# Refining a minibinder against a Lysinibacillus ATPase

The starting design is an 89-residue helical minibinder that rests against a T2SS/T4P/T4SS family ATPase from Lysinibacillus. All structures and binding effects described here are computed, not measured.

Target sequence, possibly a single domain: MQNFESVVERKCEQLLLKAYHFGASDLLLVPESGRYRIYFRKYDKLLQAGELPNNLAERMISFYKFSAALDISERRKPQSGSFQKAMEQDQYAFRVSTLPSVFLKESLIIL

Starting binder: SRIDELKRLVRKRLDEVEAAKTKKERADVIMVLFSDMENHVPSLGDVKRIRKYYDEALAEYPNNPKKRELARSGKNYATLLIIKLKKQQ

Here is the predicted structure of the unmutated complex.
Amino acid sequence: MQNFESVVERKCEQLLLKAYHFGASDLLLVPESGRYRIYFRKYDKLLQAGELPNNLAERMISFYKFSAALDISERRKPQSGSFQKAMEQDQYAFRVSTLPSVFLKESLIIL
Amino acid sequence: SRIDELKRLVRKRLDEVEAAKTKKERADVIMVLFSDMENHVPSLGDVKRIRKYYDEALAEYPNNPKKRELARSGKNYATLLIIKLKKQQ
Repeated sequence: MQNFESVVERKCEQLLLKAYHFGASDLLLVPESGRYRIYFRKYDKLLQAGELPNNLAERMISFYKFSAALDISERRKPQSGSFQKAMEQDQYAFRVSTLPSVFLKESLIIL
Repeated sequence: SRIDELKRLVRKRLDEVEAAKTKKERADVIMVLFSDMENHVPSLGDVKRIRKYYDEALAEYPNNPKKRELARSGKNYATLLIIKLKKQQ
């Protein structure tokens, strides 16, 4: 069954896998100028890794927040949680942090 | 200097978060930390220095969850400020 939730979940998993294979220590979704920009951090440097339309990014952020048992409706205060995901043959814990936006919209950082 | 004052405030917030007894109180201290950074209108160089200072705090407190939460939040906020300031150059 394919619907927007299934598509969003698949995109969330694909993005994590991409960051994992890149060897990123952090994945950032940052709202910039009418869209979200994707950053990977590696060796303390940020690399632009793509962009997303706002509506898709917001749904993906909600999915990551849901996965980490965060309050989806709370966008004004910082939150932190975690979820586990099997990446290839291993189980990994991903820490999700949400921040009030210096860009007027919520930013999300996954470690 | 502005960076020395910011470093002093980081130490003050580390003490305050240690004294905090609830999740709400810790979030409140973290929000004050963000205000400290904005109120001092830091340059890109200063934000990079304060982010490094948060890394030093994380190394200093490997077993203190409260202080680590504050330092990690500050580092994340500093990262967002760096992105913002680079767009303004």

Helix 4 of the binder lies across the target's strands, where its N76, L80 and I83 meet a largely hydrophobic surface. From helix 2, I30, M31 and F34 cover the target's P78, L99 and P100. Each candidate is made from, and compared with, the best design so far, called the parent.

## Candidate 1: F34Q and K87I

Binder F34 rests on target L99 and P100, while binder K87 forms a salt bridge with target E32. With F34Q and K87I, the binder is predicted to bind less avidly. No reliable pose emerges, so lost hydrophobic contact and lost charge pairing are both possible causes.

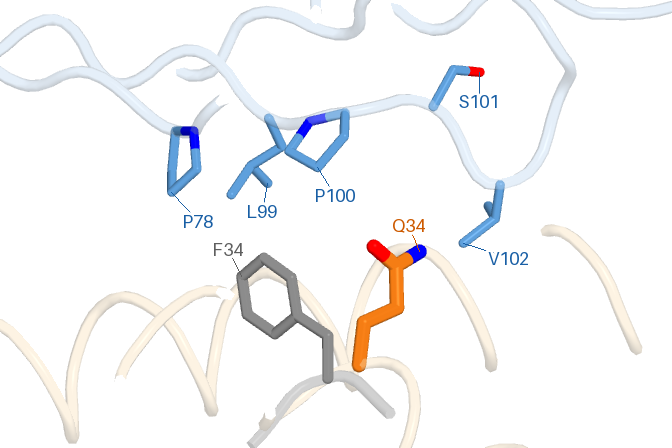
F34Q overlaid on the parent's pose near target P78, L99 and P100, with the old side chain gray, the new one orange and target residues blue. The close-ups each come from a single predicted structure, whose polar contacts are dashed; the text follows the consensus of the predictions, so the two can differ.

## Candidate 2: K84L

Binder K84 lies against target V102 and F103. In the K84L variant, modelled recognition of the target is far poorer. Leucine might seem suited to these neighbours, but the binder cannot be placed with confidence, leaving the loss unexplained.

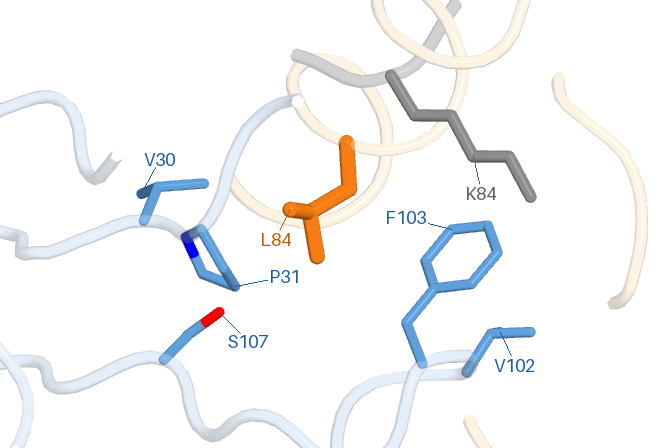
K84L beside target V102 and F103.

## Candidate 3: N76F

Binder N76 touches target L99 and I109. By prediction, N76F is a large loss for binding. There is no dependable pose to inspect; perhaps this parent does not sit in a way that accommodates the ring.

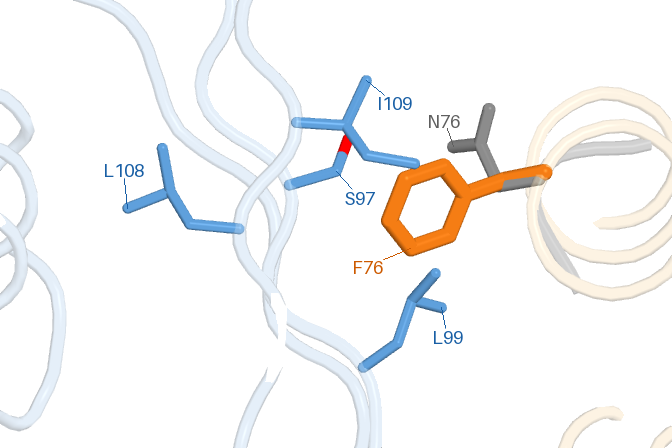
N76F overlaid on the parent's pose near target S97, L99 and I109.

## Candidate 4: I83R and K84F

Binder I83 nestles against target Y39, L46 and F103, and its neighbour K84 against target V102 and F103. Predicted affinity for the double swap goes down sharply. The pose is uncertain. A charge in a hydrophobic patch could be costly, but either swap may be responsible.

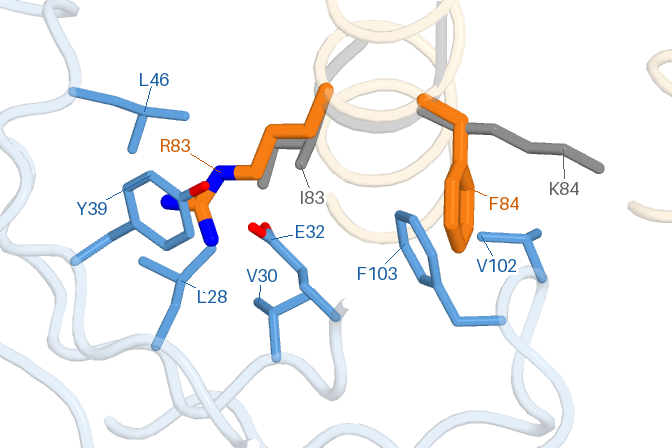
I83R and K84F overlaid on the parent's pose near target Y39, L46, V102 and F103.

## Candidate 5: L81I and K84D

Binder L81 only grazes target V102, which binder K84 contacts along with target F103. Together, L81I and K84D badly hurt computed binding. No clear pose results. Every replacement of K84 so far accompanies a loss, suggesting that lysine suits this parent.

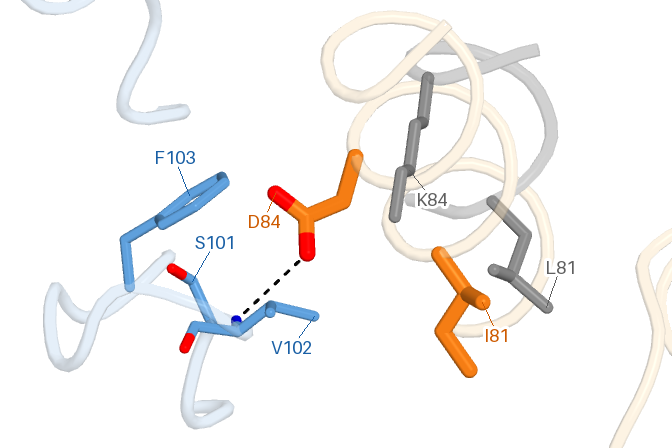
L81I and K84D near target S101, V102 and F103.

## Candidate 6: L81M and I83L

These swaps alter the binder's light touch on target V102, through L81, and its packing against target Y39, L46 and F103, through I83. With both, the binder is expected to bind less avidly. Its placement is unresolved, but since both positions stay hydrophobic, shape may matter.

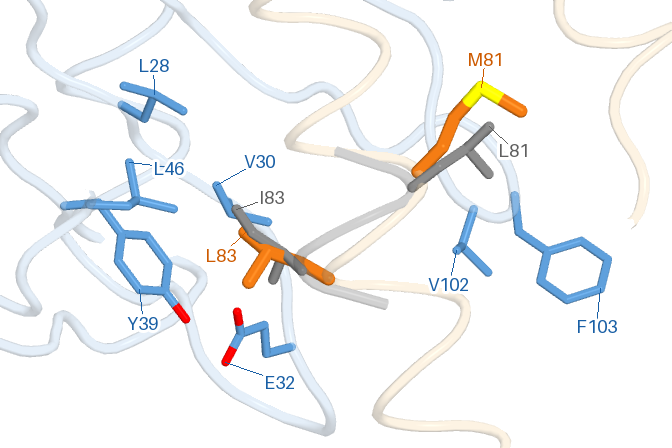
L81M and I83L near target Y39, L46, V102 and F103.

## Candidate 7: L80E and K87Y

Binder L80 sits on target V30, L99 and S107, and binder K87 pairs with target E32. In this variant, predicted recognition is much poorer. Burying a carboxylate and giving up a salt bridge are both plausible penalties, though no trustworthy pose confirms either.

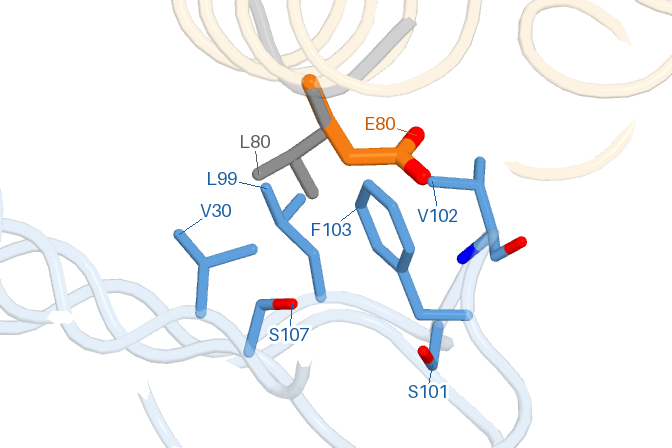
L80E overlaid on the parent's pose near target V30, L99 and S107.

## Candidate 8: I83V

This swap trims one carbon from binder I83, which meets target Y39, L46 and F103. The calculations make I83V a major loss for binding. No firm pose is available, but the isolated change suggests that this patch needs isoleucine's reach. The starting design remains the parent.

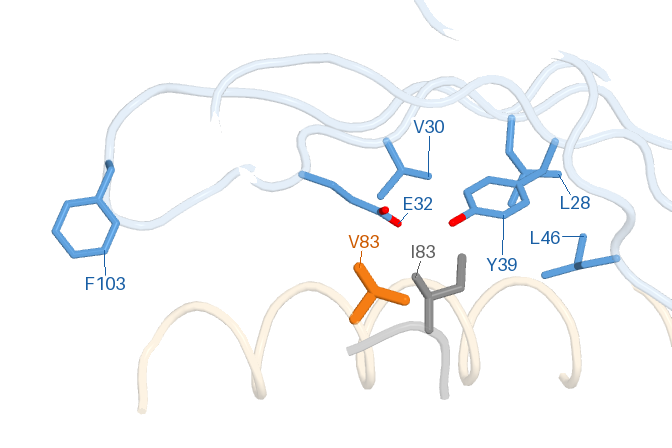
I83V among target Y39, L46 and F103.

## Candidate 9: S73H and I82E

Binder S73 just brushes target L99, and binder I82 has no lasting target contact. Predicted affinity for this variant goes up sharply, and it becomes the parent.

H73 now lies against target P78, Q79 and L99, while E82 forms a salt bridge with target R41 and touches target L46. Elsewhere on the binder, T79 gains contact with target L28, K75 no longer sits near the like-charged target R41, and K84 leaves target F103. Histidine probably fills space that serine leaves empty, and glutamate complements a positive charge, but their contributions cannot be separated.

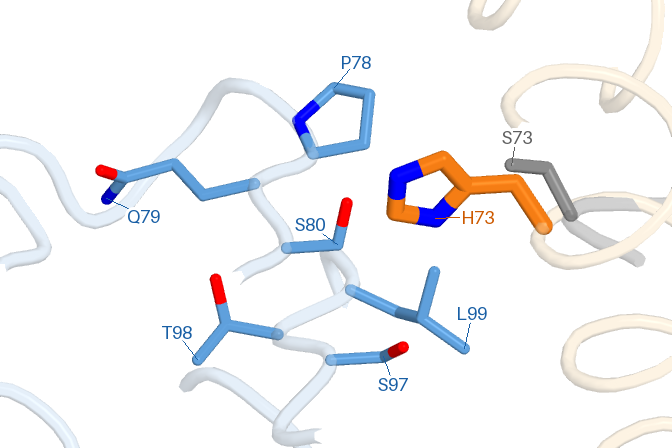
S73H beside target P78, Q79 and L99.

## Candidate 10: I30L

Binder I30 leans on P78 in a target loop. I30L greatly hurts modelled binding. Leucine still reaches P78, and binder K24 is no longer near the like-charged target K77, so the contacts do not explain the loss.

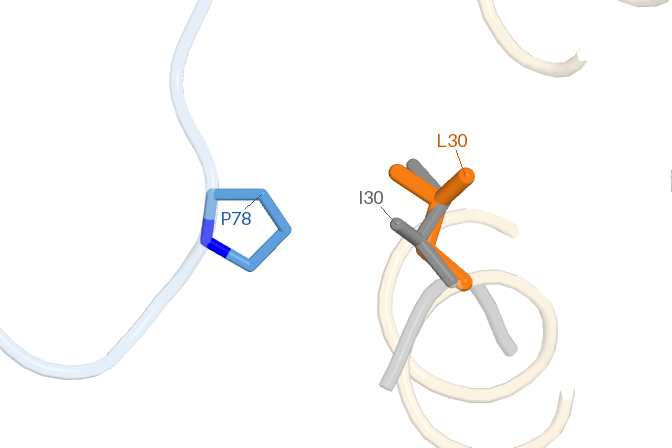
I30L against target P78.

## Candidate 11: M31R and R51K

Binder M31 covers target P78 and P100. In this parent, binder R51 touches target R41 despite their like charges and forms a salt bridge with target D44. With M31R and R51K, the binder is predicted to bind far less avidly.

R31 keeps only P78, and K51 loses the bridge while staying near R41. Binder H73 and T79 also lose target L99 and L28, respectively. Reduced packing with continued repulsion may account for the drop.

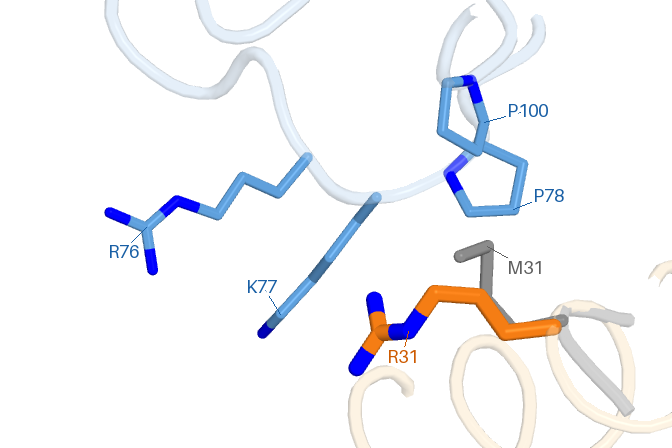
M31R near target K77, P78 and P100.

## Candidate 12: R72K and L80M

Binder R72 lies against target R95, and binder L80 against target V30, L99 and S107. In this variant, computed recognition is poorer. K72 stays near R95's positive charge without packing there, and M80 exchanges target S107 for I109. Binder K87 loses its bridge to target E32, suggesting that even conservative swaps can disturb the helix's fit.

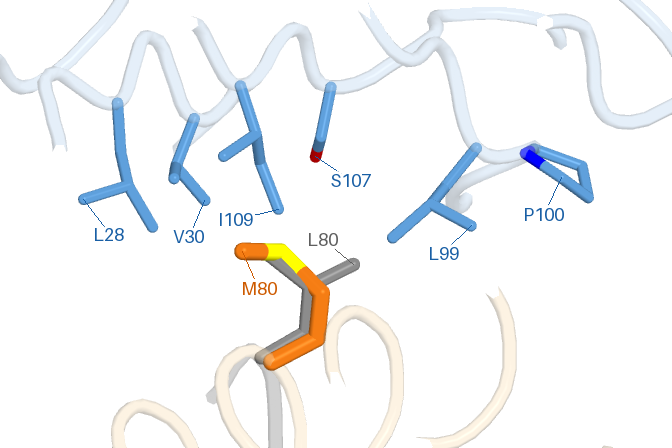
L80M among target V30, L99, S107 and I109.

## Candidate 13: R51M and E82D

Binder R51 contacts target R41 and D44, while binder E82 pairs with R41 and touches target L46. The two swaps amount to a predicted loss for binding. M51 scarcely reaches R41, D82 only skims L46, and both salt bridges disappear. Aspartate keeps the charge but may be too short to use it.

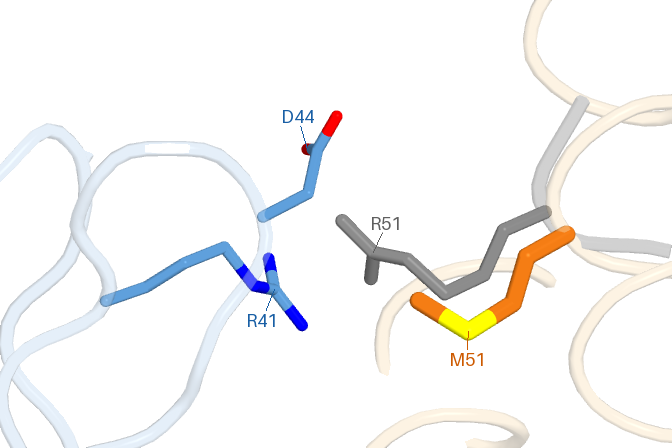
R51M near target R41 and D44.

## Candidate 14: R51I

Here binder R51, the partner of target R41 and D44, changes alone. Predicted affinity for the R51I variant goes down. I51 hardly meets R41 and cannot pair with D44, and binder E82 loses its bridge to R41. Arginine's interactions apparently outweigh the nearby like charge.

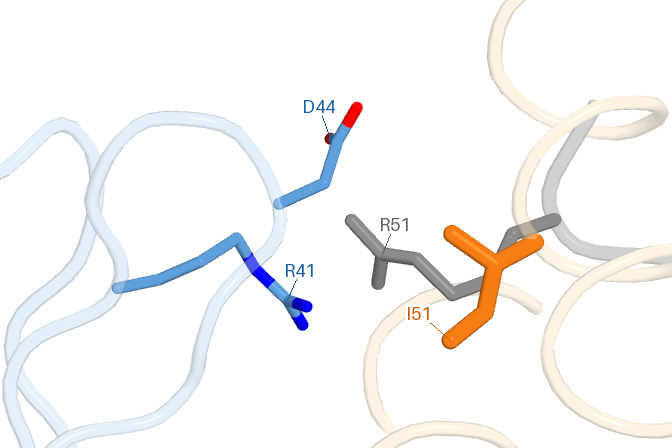
R51I near target R41 and D44.

## Candidate 15: R72D and E82M

Binder R72 rests on target R95, and binder E82 engages target R41 and L46. Together, the swaps severely hurt predicted binding. D72 gains a salt bridge with R95, but M82 makes no stable contact, and binder T79 loses both target L28 and its hydrogen bond to R41. The new charge pair seems unable to repay these losses.

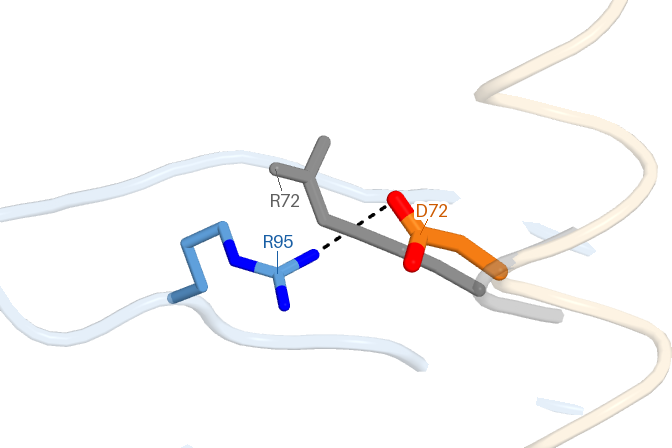
R72D beside target R95.

## Candidate 16: P42K and N76F

Binder P42 lies in a loop with no persistent target contact. Binder N76 now hydrogen-bonds to target S97 and touches target I109. With P42K and N76F, the binder is expected to bind more avidly, and both swaps are carried forward.

F76 spreads across target L28, S97, T98, L99, S107, L108 and I109. Binder H73 gains hydrogen bonds to the backbone of target Q79 and T98, while binder F34 leaves target P100. Since K42 makes no steady contact, burial of the ring is the likelier cause. Yet N76F fares badly in candidate 3, so its value appears to depend on S73H, I82E or P42K.

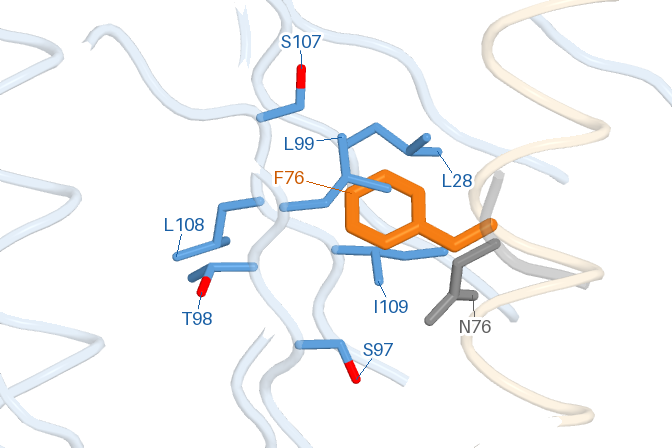
N76F among target L28, S97, L99, S107 and I109.

## Candidate 17: F34L

In the new parent, binder F34 contacts target P78 and L99. F34L is a computed gain for binding and is kept. L34 only brushes L99, and binder L80 loses its contact with that residue. Reduced contact does not explain a gain, although the smaller side chain might relieve crowding.

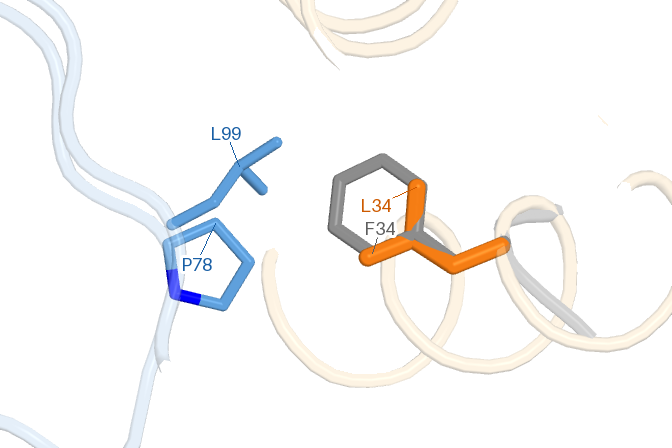
F34L near target P78 and L99.

## Candidate 18: H73S and F76D

Binder H73 touches target P78, S97 and L99 and bonds to the nearby backbone, while binder F76 covers the strands around target L28 and I109. Predicted affinity for this variant goes down steeply.

S73 retains just a glancing contact with L99. D76 hydrogen-bonds to S97 and touches I109, but sits near the negative target D26. Lost packing, lost backbone bonds and repulsion may all contribute.

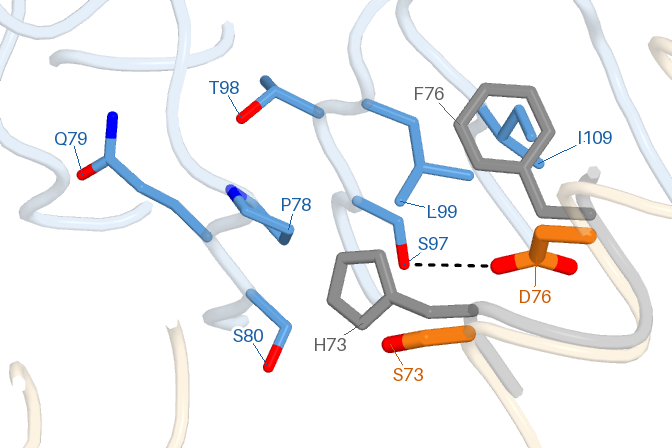
H73S and F76D near target P78, Q79, S97, L99 and I109.

## The resulting design

The best design is candidate 17, which carries F34L, P42K, S73H, N76F and I82E. It is predicted to bind far better than the start, and its interface is modelled with confidence.

Final binder: SRIDELKRLVRKRLDEVEAAKTKKERADVIMVLLSDMENHVKSLGDVKRIRKYYDEALAEYPNNPKKRELARHGKFYATLLEIKLKKQQ

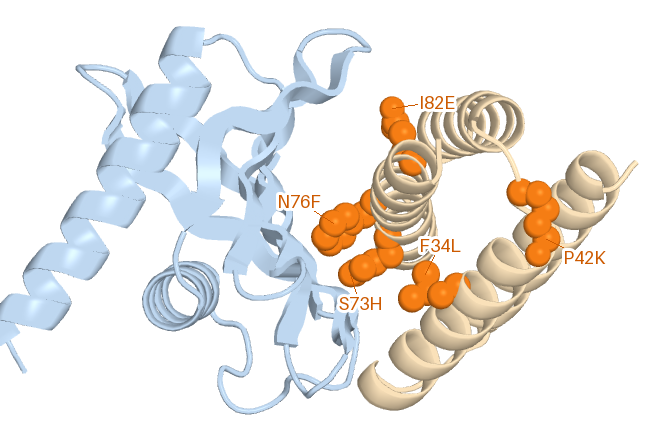
The final complex, with the target pale blue, the binder pale orange and the side chains changed by F34L, P42K, S73H, N76F and I82E as orange spheres.

## What this target wants

The predictions favor a helix that lays hydrophobic side chains across the target's strands. On the binder, this means an aromatic ring at 76, leucine at 80 and isoleucine at 83, with histidine at 73 bonding to the target backbone. The ring is favored only in a design that also carries H73, E82 and K42.

Around this core, they favor glutamate at binder position 82 to reach target R41, arginine at 51 nearby, and lysine at 87 opposite target E32. On helix 2, I30 and M31 cover target P78, and leucine is preferred to phenylalanine at 34 in the final setting.

Single swaps argue against I30L, R51I, I83V and K84L. Paired swaps argue, less directly, against charges at binder positions 31, 76, 80 and 83, and against shortening or neutralizing E82.